Biochemist: The target is a LexA repressor DNA-binding domain-containing protein from unclassified Candidatus Omnitrophota.

Target sequence: MGNNHLTHRQAQIYNFLKEYFSKNRKSPYLKEIQAACAINSHKSVIDKLVALERKGYIKRKLNKHRSIRLLARKEETIAP

Starting antibody Fv: VH: EVQLVQSGAELKKPGESLKISCKASGYDVTLLTIVWVRQMPGEGLEWMGSIAPLISLKRYSLSFEGRVTFSVDKSTTTAYLQWSSLKVSDSAIYYCARATEASDDDLVIDPWGQGTLVTVSS VL: DIVMTQSPSSLSASVGDRVTITCRASQSINNYLNWYQQKPGKAPKVLIYAADNLQSGIPSRFSGSGSGSHFTLTISSLQPEDFATYYCQEYFVGNRFTFGQGTKVEIK

Predicted starting complex, target first:
Amino acid sequence: MGNNHLTHRQAQIYNFLKEYFSKNRKSPYLKEIQAACAINSHKSVIDKLVALERKGYIKRKLNKHRSIRLLARKEETIAP
Amino acid sequence: EVQLVQSGAELKKPGESLKISCKASGYDVTLLTIVWVRQMPGEGLEWMGSIAPLISLKRYSLSFEGRVTFSVDKSTTTAYLQWSSLKVSDSAIYYCARATEASDDDLVIDPWGQGTLVTVSS
Amino acid sequence: DIVMTQSPSSLSASVGDRVTITCRASQSINNYLNWYQQKPGKAPKVLIYAADNLQSGIPSRFSGSGSGSHFTLTISSLQPEDFATYYCQEYFVGNRFTFGQGTKVEIK
Repeated sequence: MGNNHLTHRQAQIYNFLKEYFSKNRKSPYLKEIQAACAINSHKSVIDKLVALERKGYIKRKLNKHRSIRLLARKEETIAP
Repeated sequence: EVQLVQSGAELKKPGESLKISCKASGYDVTLLTIVWVRQMPGEGLEWMGSIAPLISLKRYSLSFEGRVTFSVDKSTTTAYLQWSSLKVSDSAIYYCARATEASDDDLVIDPWGQGTLVTVSS
Repeated sequence: DIVMTQSPSSLSASVGDRVTITCRASQSINNYLNWYQQKPGKAPKVLIYAADNLQSGIPSRFSGSGSGSHFTLTISSLQPEDFATYYCQEYFVGNRFTFGQGTKVEIK
């Protein structure tokens, strides 16, 4: 319930999202996340994004391309 | 199923360039994370680096940064490992492989190509 | 970069022996460690992922343990087909995959 800590893979995805937004000023496509983080399937990408959204790191719109937004958060120690 | 088939053995001289290939089949090569691994004669496995082609993301081991280049040609579904100037110490077997999820939070390197023997001698 | 150090570098054992191989990481990597087996002339094969999860199709005589920076691979009763070189490999940093230097298990 109070466990908003990211798993290792969730942190890797979040760090990729931060880097991508910094460089491109837009949300990545889901396939770009899949490629960057060596994720096996589209469903696995979505499941990880659902977890990030539930934990308050992002917002997204279902069935809409490039719809991820980063939410403001206090910095935490995240595995590299 | 993903399969990786590597180019054949190479016999080269110091100072020559070389580009060896790793042809992927069974999945969109741009969505694969390709890993390159060196194995010197009688020695262990050394991670050289990784490439995620769709987003042009490359990671090199400190030992190999600036010494090799990774690339992928989507039209031929082929990944490449390239040297601009070979040294005798580059003599080794070179593997390409795929980093993939074994579970939701875990990665393994599977499958592997069969390896390419590179021999550099003067 | 993370450095992975295995011990011993090699060992000699008989069929039926219990074999233990260790792997140490230069920093904590939680449980993000795999074990591979490589036979001469062949590409490596995954045995164990996430420190202690047996890969599908791998015999139950193989087991892994540990977390943080210290890990072990155990073969409970060595078989003739187990004479090979074994590698640990970390996946703690994204898109980096460092191997240990290997442990050669030889027949005696």

Structural biologist: Every structure and outcome here is a computed prediction, not a laboratory measurement.

Biochemist: Numbering each chain sequentially, the first candidate is light-chain F92S. Should it bind worse than the starting design?

Structural biologist: No, it should bind better. Phe92, in CDR-L3, packs against the target's His8 and hydrogen-bonds to it through the backbone. Ser92 only grazes His8, and neighbouring light-chain Tyr91 takes over both contacts. Removing the bulky ring may let the loop settle differently. This becomes the working design.

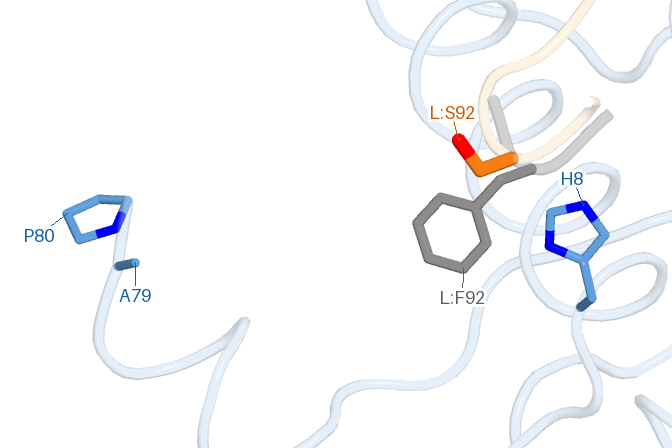
Light-chain F92S near target His8, Ala79 and Pro80, with the old side chain gray, the new one orange and target residues blue. Each close-up shows one of several predicted models, with close polar atoms joined by dashes; the text goes by what most predictions agree on, which may be fewer bonds.

Biochemist: Does heavy-chain D105H with light-chain S92L hurt binding?

Structural biologist: Yes, it is predicted to hurt. Asp105, in CDR-H3, hydrogen-bonds to the target's Thr7 and Arg9 backbone, whereas histidine just brushes them. Leu92 makes a backbone hydrogen bond to target His8, but light-chain Tyr91 loses its own. A small acidic side chain probably suits the Arg9 area better, though either edit could be responsible.

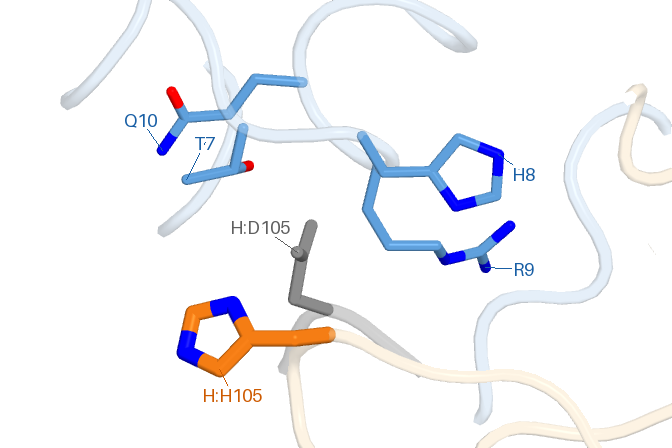
Heavy-chain D105H near target Thr7, His8, Arg9 and Gln10.

Biochemist: Do heavy-chain L31F and L57E impair binding?

Structural biologist: Yes, predicted binding is severely impaired. Leu31, in CDR-H1, rests against the target's Lys31, and Leu57, in CDR-H2, skims target Ala36. The candidate has no reliable placement on the target, so I can't tell whether the larger ring or the new charge matters more.

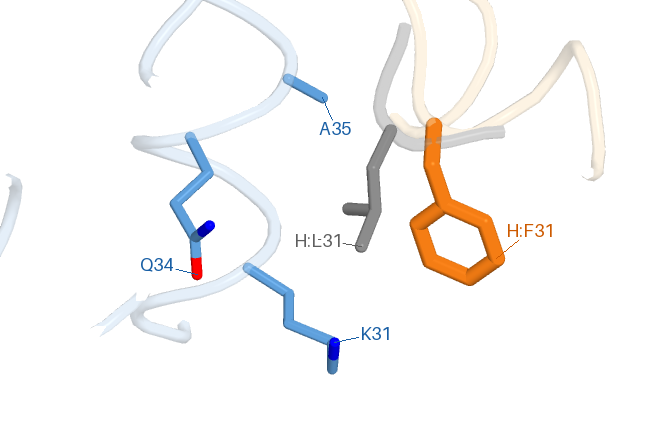
Heavy-chain L31F near target Lys31, Gln34 and Ala35.

Biochemist: Is heavy-chain T33N with light-chain N95L a gain, a loss or neutral?

Structural biologist: A predicted gain. Asn33 keeps threonine's hydrogen bond to the target's Ala35 backbone and adds packing on Ala38. In CDR-L3, Asn95 hardly reaches target Ala36, while Leu95 lies against Cys37 and Ala38. Covering these small nonpolar residues at a helix end plausibly outweighs the packing that heavy-chain Glu101 loses on target Asn40. Both edits join the working design, and they share the credit.

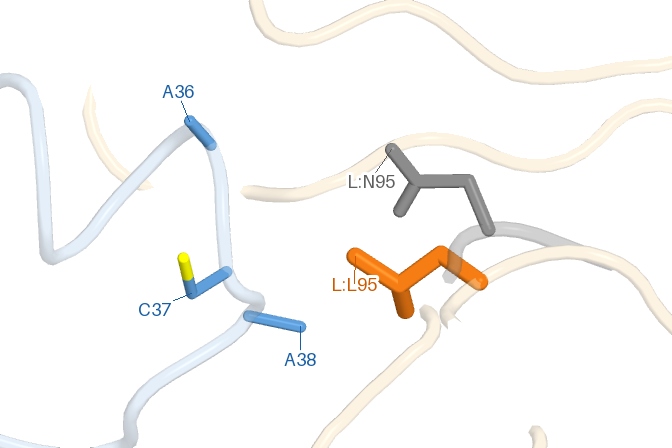
Light-chain N95L near target Ala36, Cys37 and Ala38.

Biochemist: Is binding lost with heavy-chain D104E and light-chain V93I?

Structural biologist: No, it's preserved at about the same predicted level. Residue 104 bonds to the target's Lys48 through its own backbone, which glutamate does equally well. Ile93, like valine, stays at the fringe of target His8. The working design stands.

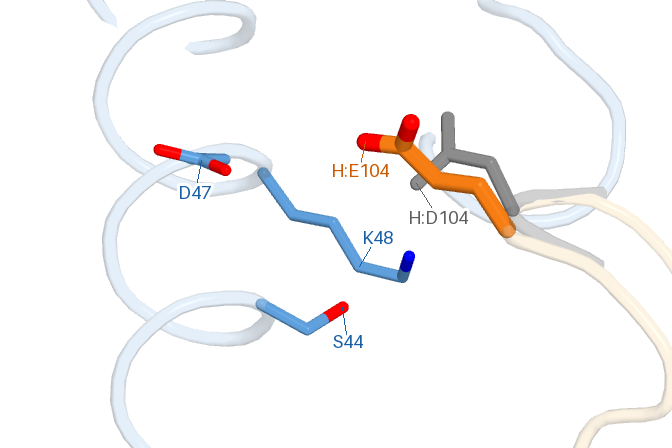
Heavy-chain D104E near target Ser44, Asp47 and Lys48.

Biochemist: With heavy-chain T30I and I109L, does the candidate bind more tightly?

Structural biologist: No, predicted binding is far weaker, with no dependable pose. Thr30, in CDR-H1, only brushes the target's Ala35, and Ile109, in CDR-H3, has no steady contact. The contacts don't explain this, although loop shape might.

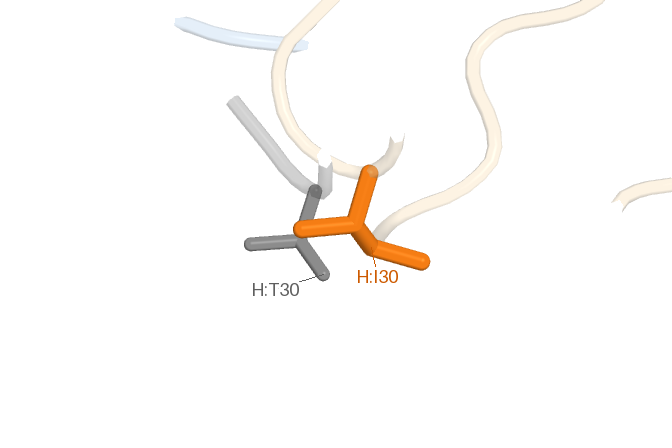
Heavy-chain T30I, with no target residue close enough to draw.

Biochemist: Should heavy-chain L31N with L54F bind worse than the working design?

Structural biologist: Yes, it should bind far worse. Asn31 gives up leucine's packing on the target's Lys31. Leu54, in CDR-H2, covers target Lys31, Glu32 and Ala35, but phenylalanine misses Ala35. Heavy-chain Glu101 and light-chain Tyr32 gain packing on target Asn40 and Pro80, respectively, without making up the difference. The two leucines seem to fit this helix better as a pair.

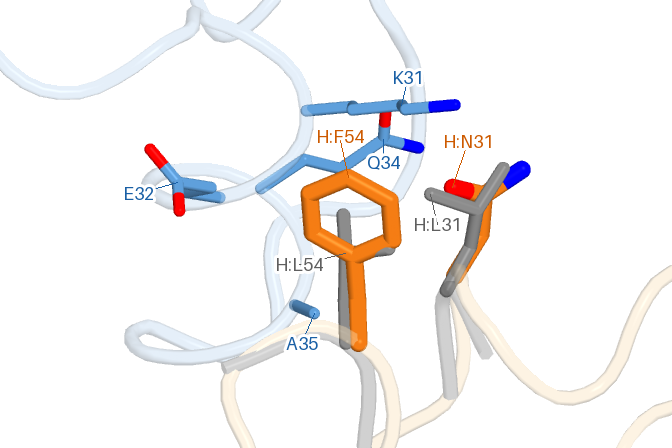
Heavy-chain L54F and L31N near target Lys31, Glu32, Gln34 and Ala35.

Biochemist: Does heavy-chain L31K alone hurt binding?

Structural biologist: Yes, badly in the prediction, which finds no trustworthy pose. This isolates position 31. Leucine can lie along the hydrocarbon stem of the target's Lys31, whereas lysine brings a like charge to it. Given the phenylalanine and asparagine candidates, I infer that both leucine's shape and its nonpolar character matter.

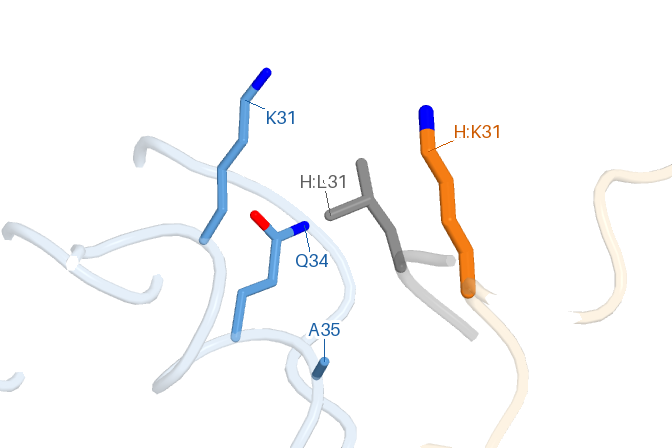
Heavy-chain L31K near target Lys31, Gln34 and Ala35.

Biochemist: Do heavy-chain L31P and D105I impair binding?

Structural biologist: Yes, the modelled impairment is large, and the pose is uncertain. Proline replaces the leucine resting on the target's Lys31 and restricts the backbone. Isoleucine's side chain cannot supply a hydrogen bond like that of Asp105 to the target's Arg9 backbone. Either could be costly.

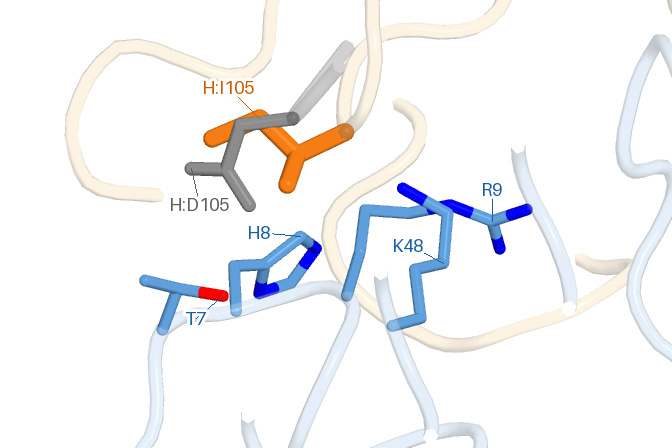
Heavy-chain D105I laid onto the earlier design's pose, near target Thr7, His8, Arg9 and Lys48.

Biochemist: How would you label heavy-chain S103N: gain, loss or neutral?

Structural biologist: Neutral, as computed. Neither serine nor asparagine makes steady target contact at this CDR-H3 position, so exchanging small polar residues apparently changes little. We keep serine.

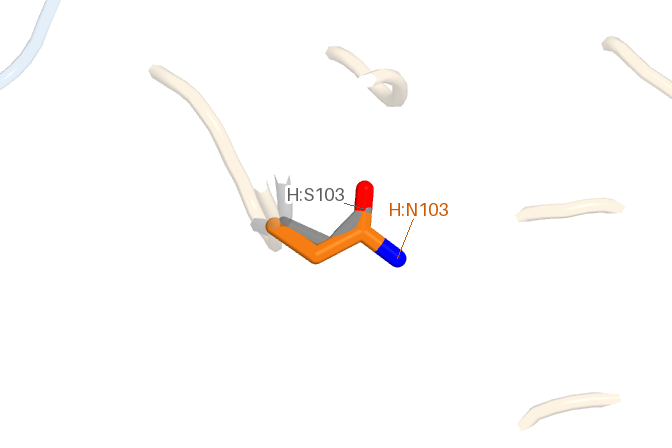
Heavy-chain S103N, with no target residue near enough to show.

Biochemist: Is binding lost with heavy-chain R59S and E101T?

Structural biologist: Yes, predicted binding declines steeply, and no convincing pose emerges. Arg59, in CDR-H2, forms a salt bridge with the target's Glu19. Glu101, in CDR-H3, bridges target Arg9 and Lys48, packs on Ile39 and hydrogen-bonds through its backbone to Asn40. Short, neutral replacements cannot make those charge pairs, which probably explains the drop.

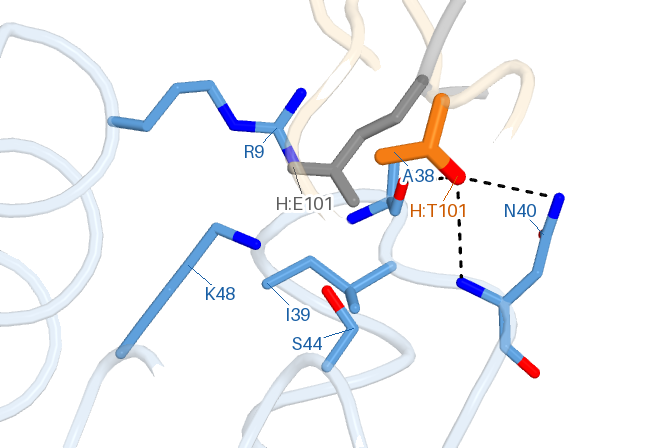
Heavy-chain E101T near target Arg9, Ile39, Asn40 and Lys48.

Biochemist: Does the candidate with heavy-chain P53I and A99L bind more tightly?

Structural biologist: Yes, it is predicted to. Ala99, in CDR-H3, scarcely reaches the target's Ala38, while leucine packs against it. Position 53, in CDR-H2, has no steady contact before or after, but might alter its loop. Heavy-chain Asn33 gains a hydrogen bond to the target's Ala36 backbone, and heavy-chain Leu57 and Glu101 gain packing on target Phe16 and Asn40, respectively. Meanwhile, heavy-chain Tyr27 loses its bond to target Gln34, and light-chain Leu95 leaves target Cys37 and Ala38. Neither edit can claim this rearrangement alone, and both enter the working design.

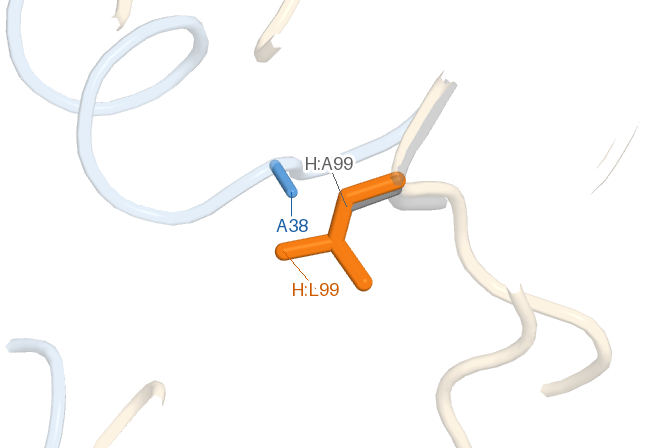
Heavy-chain A99L beside target Ala38.

Biochemist: Should heavy-chain A52D with L99I bind worse?

Structural biologist: Yes, far worse by prediction, with no settled pose. Ala52, in CDR-H2, sits against the target's Ala35, where aspartate would probably bury an unpaired charge. Isoleucine branches closer to the backbone than Leu99 and may fit target Ala38 less well. Their effects can't be separated.

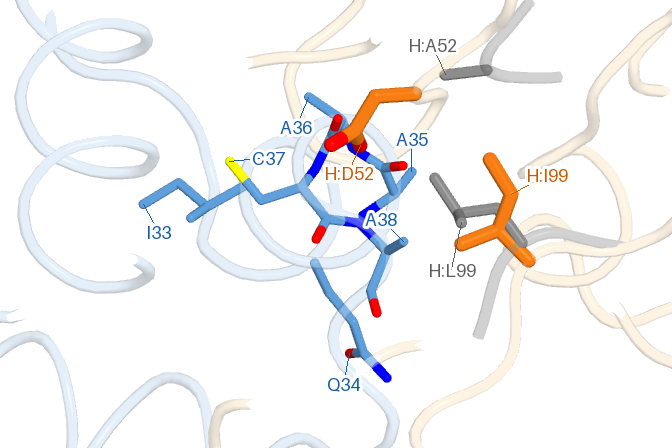
Heavy-chain A52D and L99I laid onto the earlier design's pose, near target Ile33 through Ala38.

Biochemist: Does light-chain V93I by itself hurt binding?

Structural biologist: No, predicted binding is essentially unchanged. Both side chains only graze the target's His8, so the extra carbon seems to have little to pack against. Valine stays.

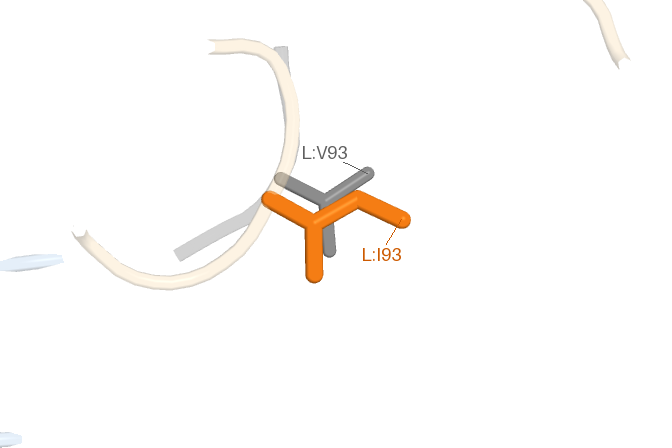
Light-chain V93I, with no target residue within drawing range.

Biochemist: Does heavy-chain E101L with light-chain S92H impair binding?

Structural biologist: Yes, the prediction shows a large loss. Leu101 retains only packing on the target's Asn40, giving up the salt bridges to Arg9 and Lys48, the Asn40 hydrogen bonds and the Ile39 contact. Heavy-chain Asp104 also trades its bond to target Lys48 for one to Ser44, among other shifts. His92 keeps the backbone bond that Ser92 now makes to target His8, so I suspect the missing glutamate, though it isn't isolated.

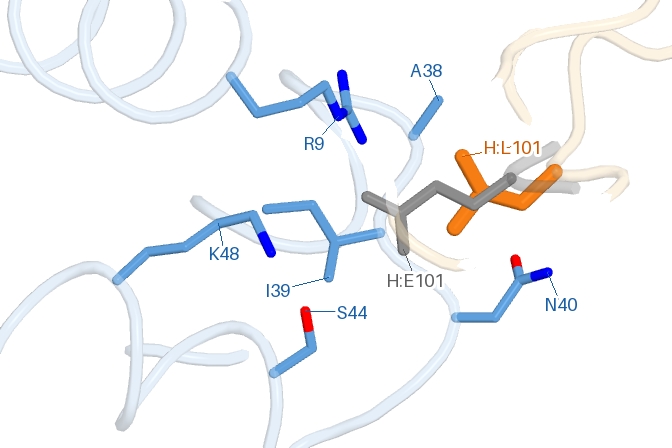
Heavy-chain E101L near target Arg9, Ile39, Asn40 and Lys48.

Biochemist: On the current working design, is heavy-chain D104E with light-chain V93I a gain, a loss or neutral?

Structural biologist: Neutral in the prediction. Glu104 keeps the backbone bond to the target's Lys48 and adds a salt bridge to it, but also approaches target Asp47. Attraction and repulsion may cancel. Ile93 again just skims target His8, and neither edit is kept.

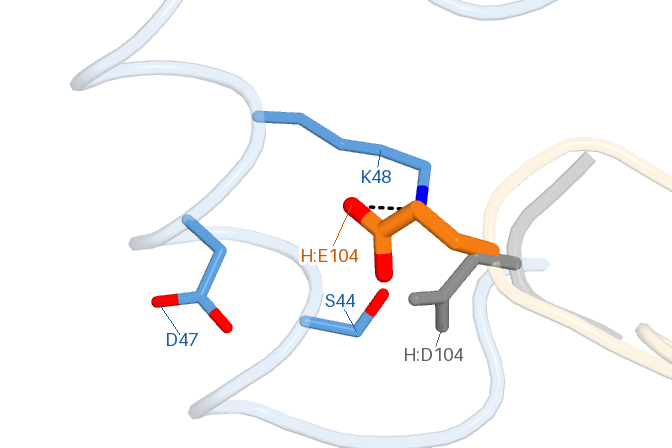
Heavy-chain D104E beside target Ser44, Asp47 and Lys48.

Biochemist: Which design is best overall?

Structural biologist: The working design, with heavy-chain T33N, P53I and A99L and light-chain F92S and N95L. It is predicted to bind far better than the start, with moderate confidence in the interface.

Final sequence: VH: EVQLVQSGAELKKPGESLKISCKASGYDVTLLNIVWVRQMPGEGLEWMGSIAILISLKRYSLSFEGRVTFSVDKSTTTAYLQWSSLKVSDSAIYYCARLTEASDDDLVIDPWGQGTLVTVSS VL: DIVMTQSPSSLSASVGDRVTITCRASQSINNYLNWYQQKPGKAPKVLIYAADNLQSGIPSRFSGSGSGSHFTLTISSLQPEDFATYYCQEYSVGLRFTFGQGTKVEIK

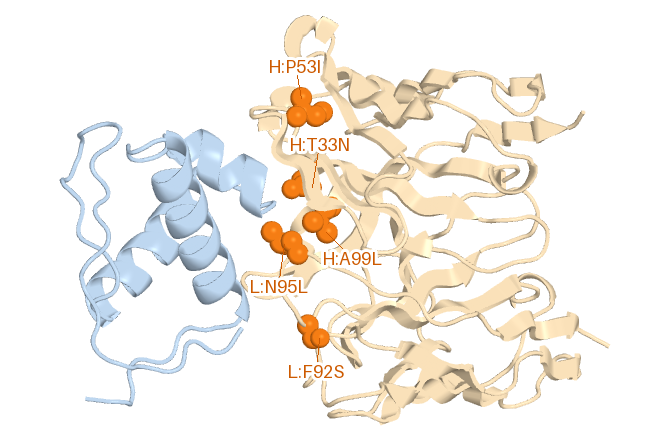
The whole final complex, with the target pale blue, the binder pale orange and side chains that differ from the start as orange spheres.

Biochemist: What does this target want from a binder?

Structural biologist: The predictions favor close nonpolar packing from the target's Lys31 to Ala38. On the heavy chain, that means leucines at 31, 54 and 99, a small alanine at 52, and Asn33 bonding to the target's Ala35 and Ala36 backbone. Heavy-chain Ile55 and Leu57 extend the cover to target Phe16.

At the target's basic Arg9 and Lys48, they favor acidic partners, chiefly heavy-chain Glu101, which also holds target Asn40, with heavy-chain Asp105 nearby. The light chain meets target His8 through Tyr32, Tyr91 and a small Ser92, while its Leu95 ends up against target Gln12.

Heavy-chain 103 and 104 and light-chain 93 tolerate conservative edits without predicted gain. The predictions argue against replacing heavy-chain Leu31 and, less directly because those edits come in pairs, against removing the charge at heavy-chain 101 or 105 or adding one at 52. Even edits with little target contact, such as heavy-chain T30I with I109L, can be costly.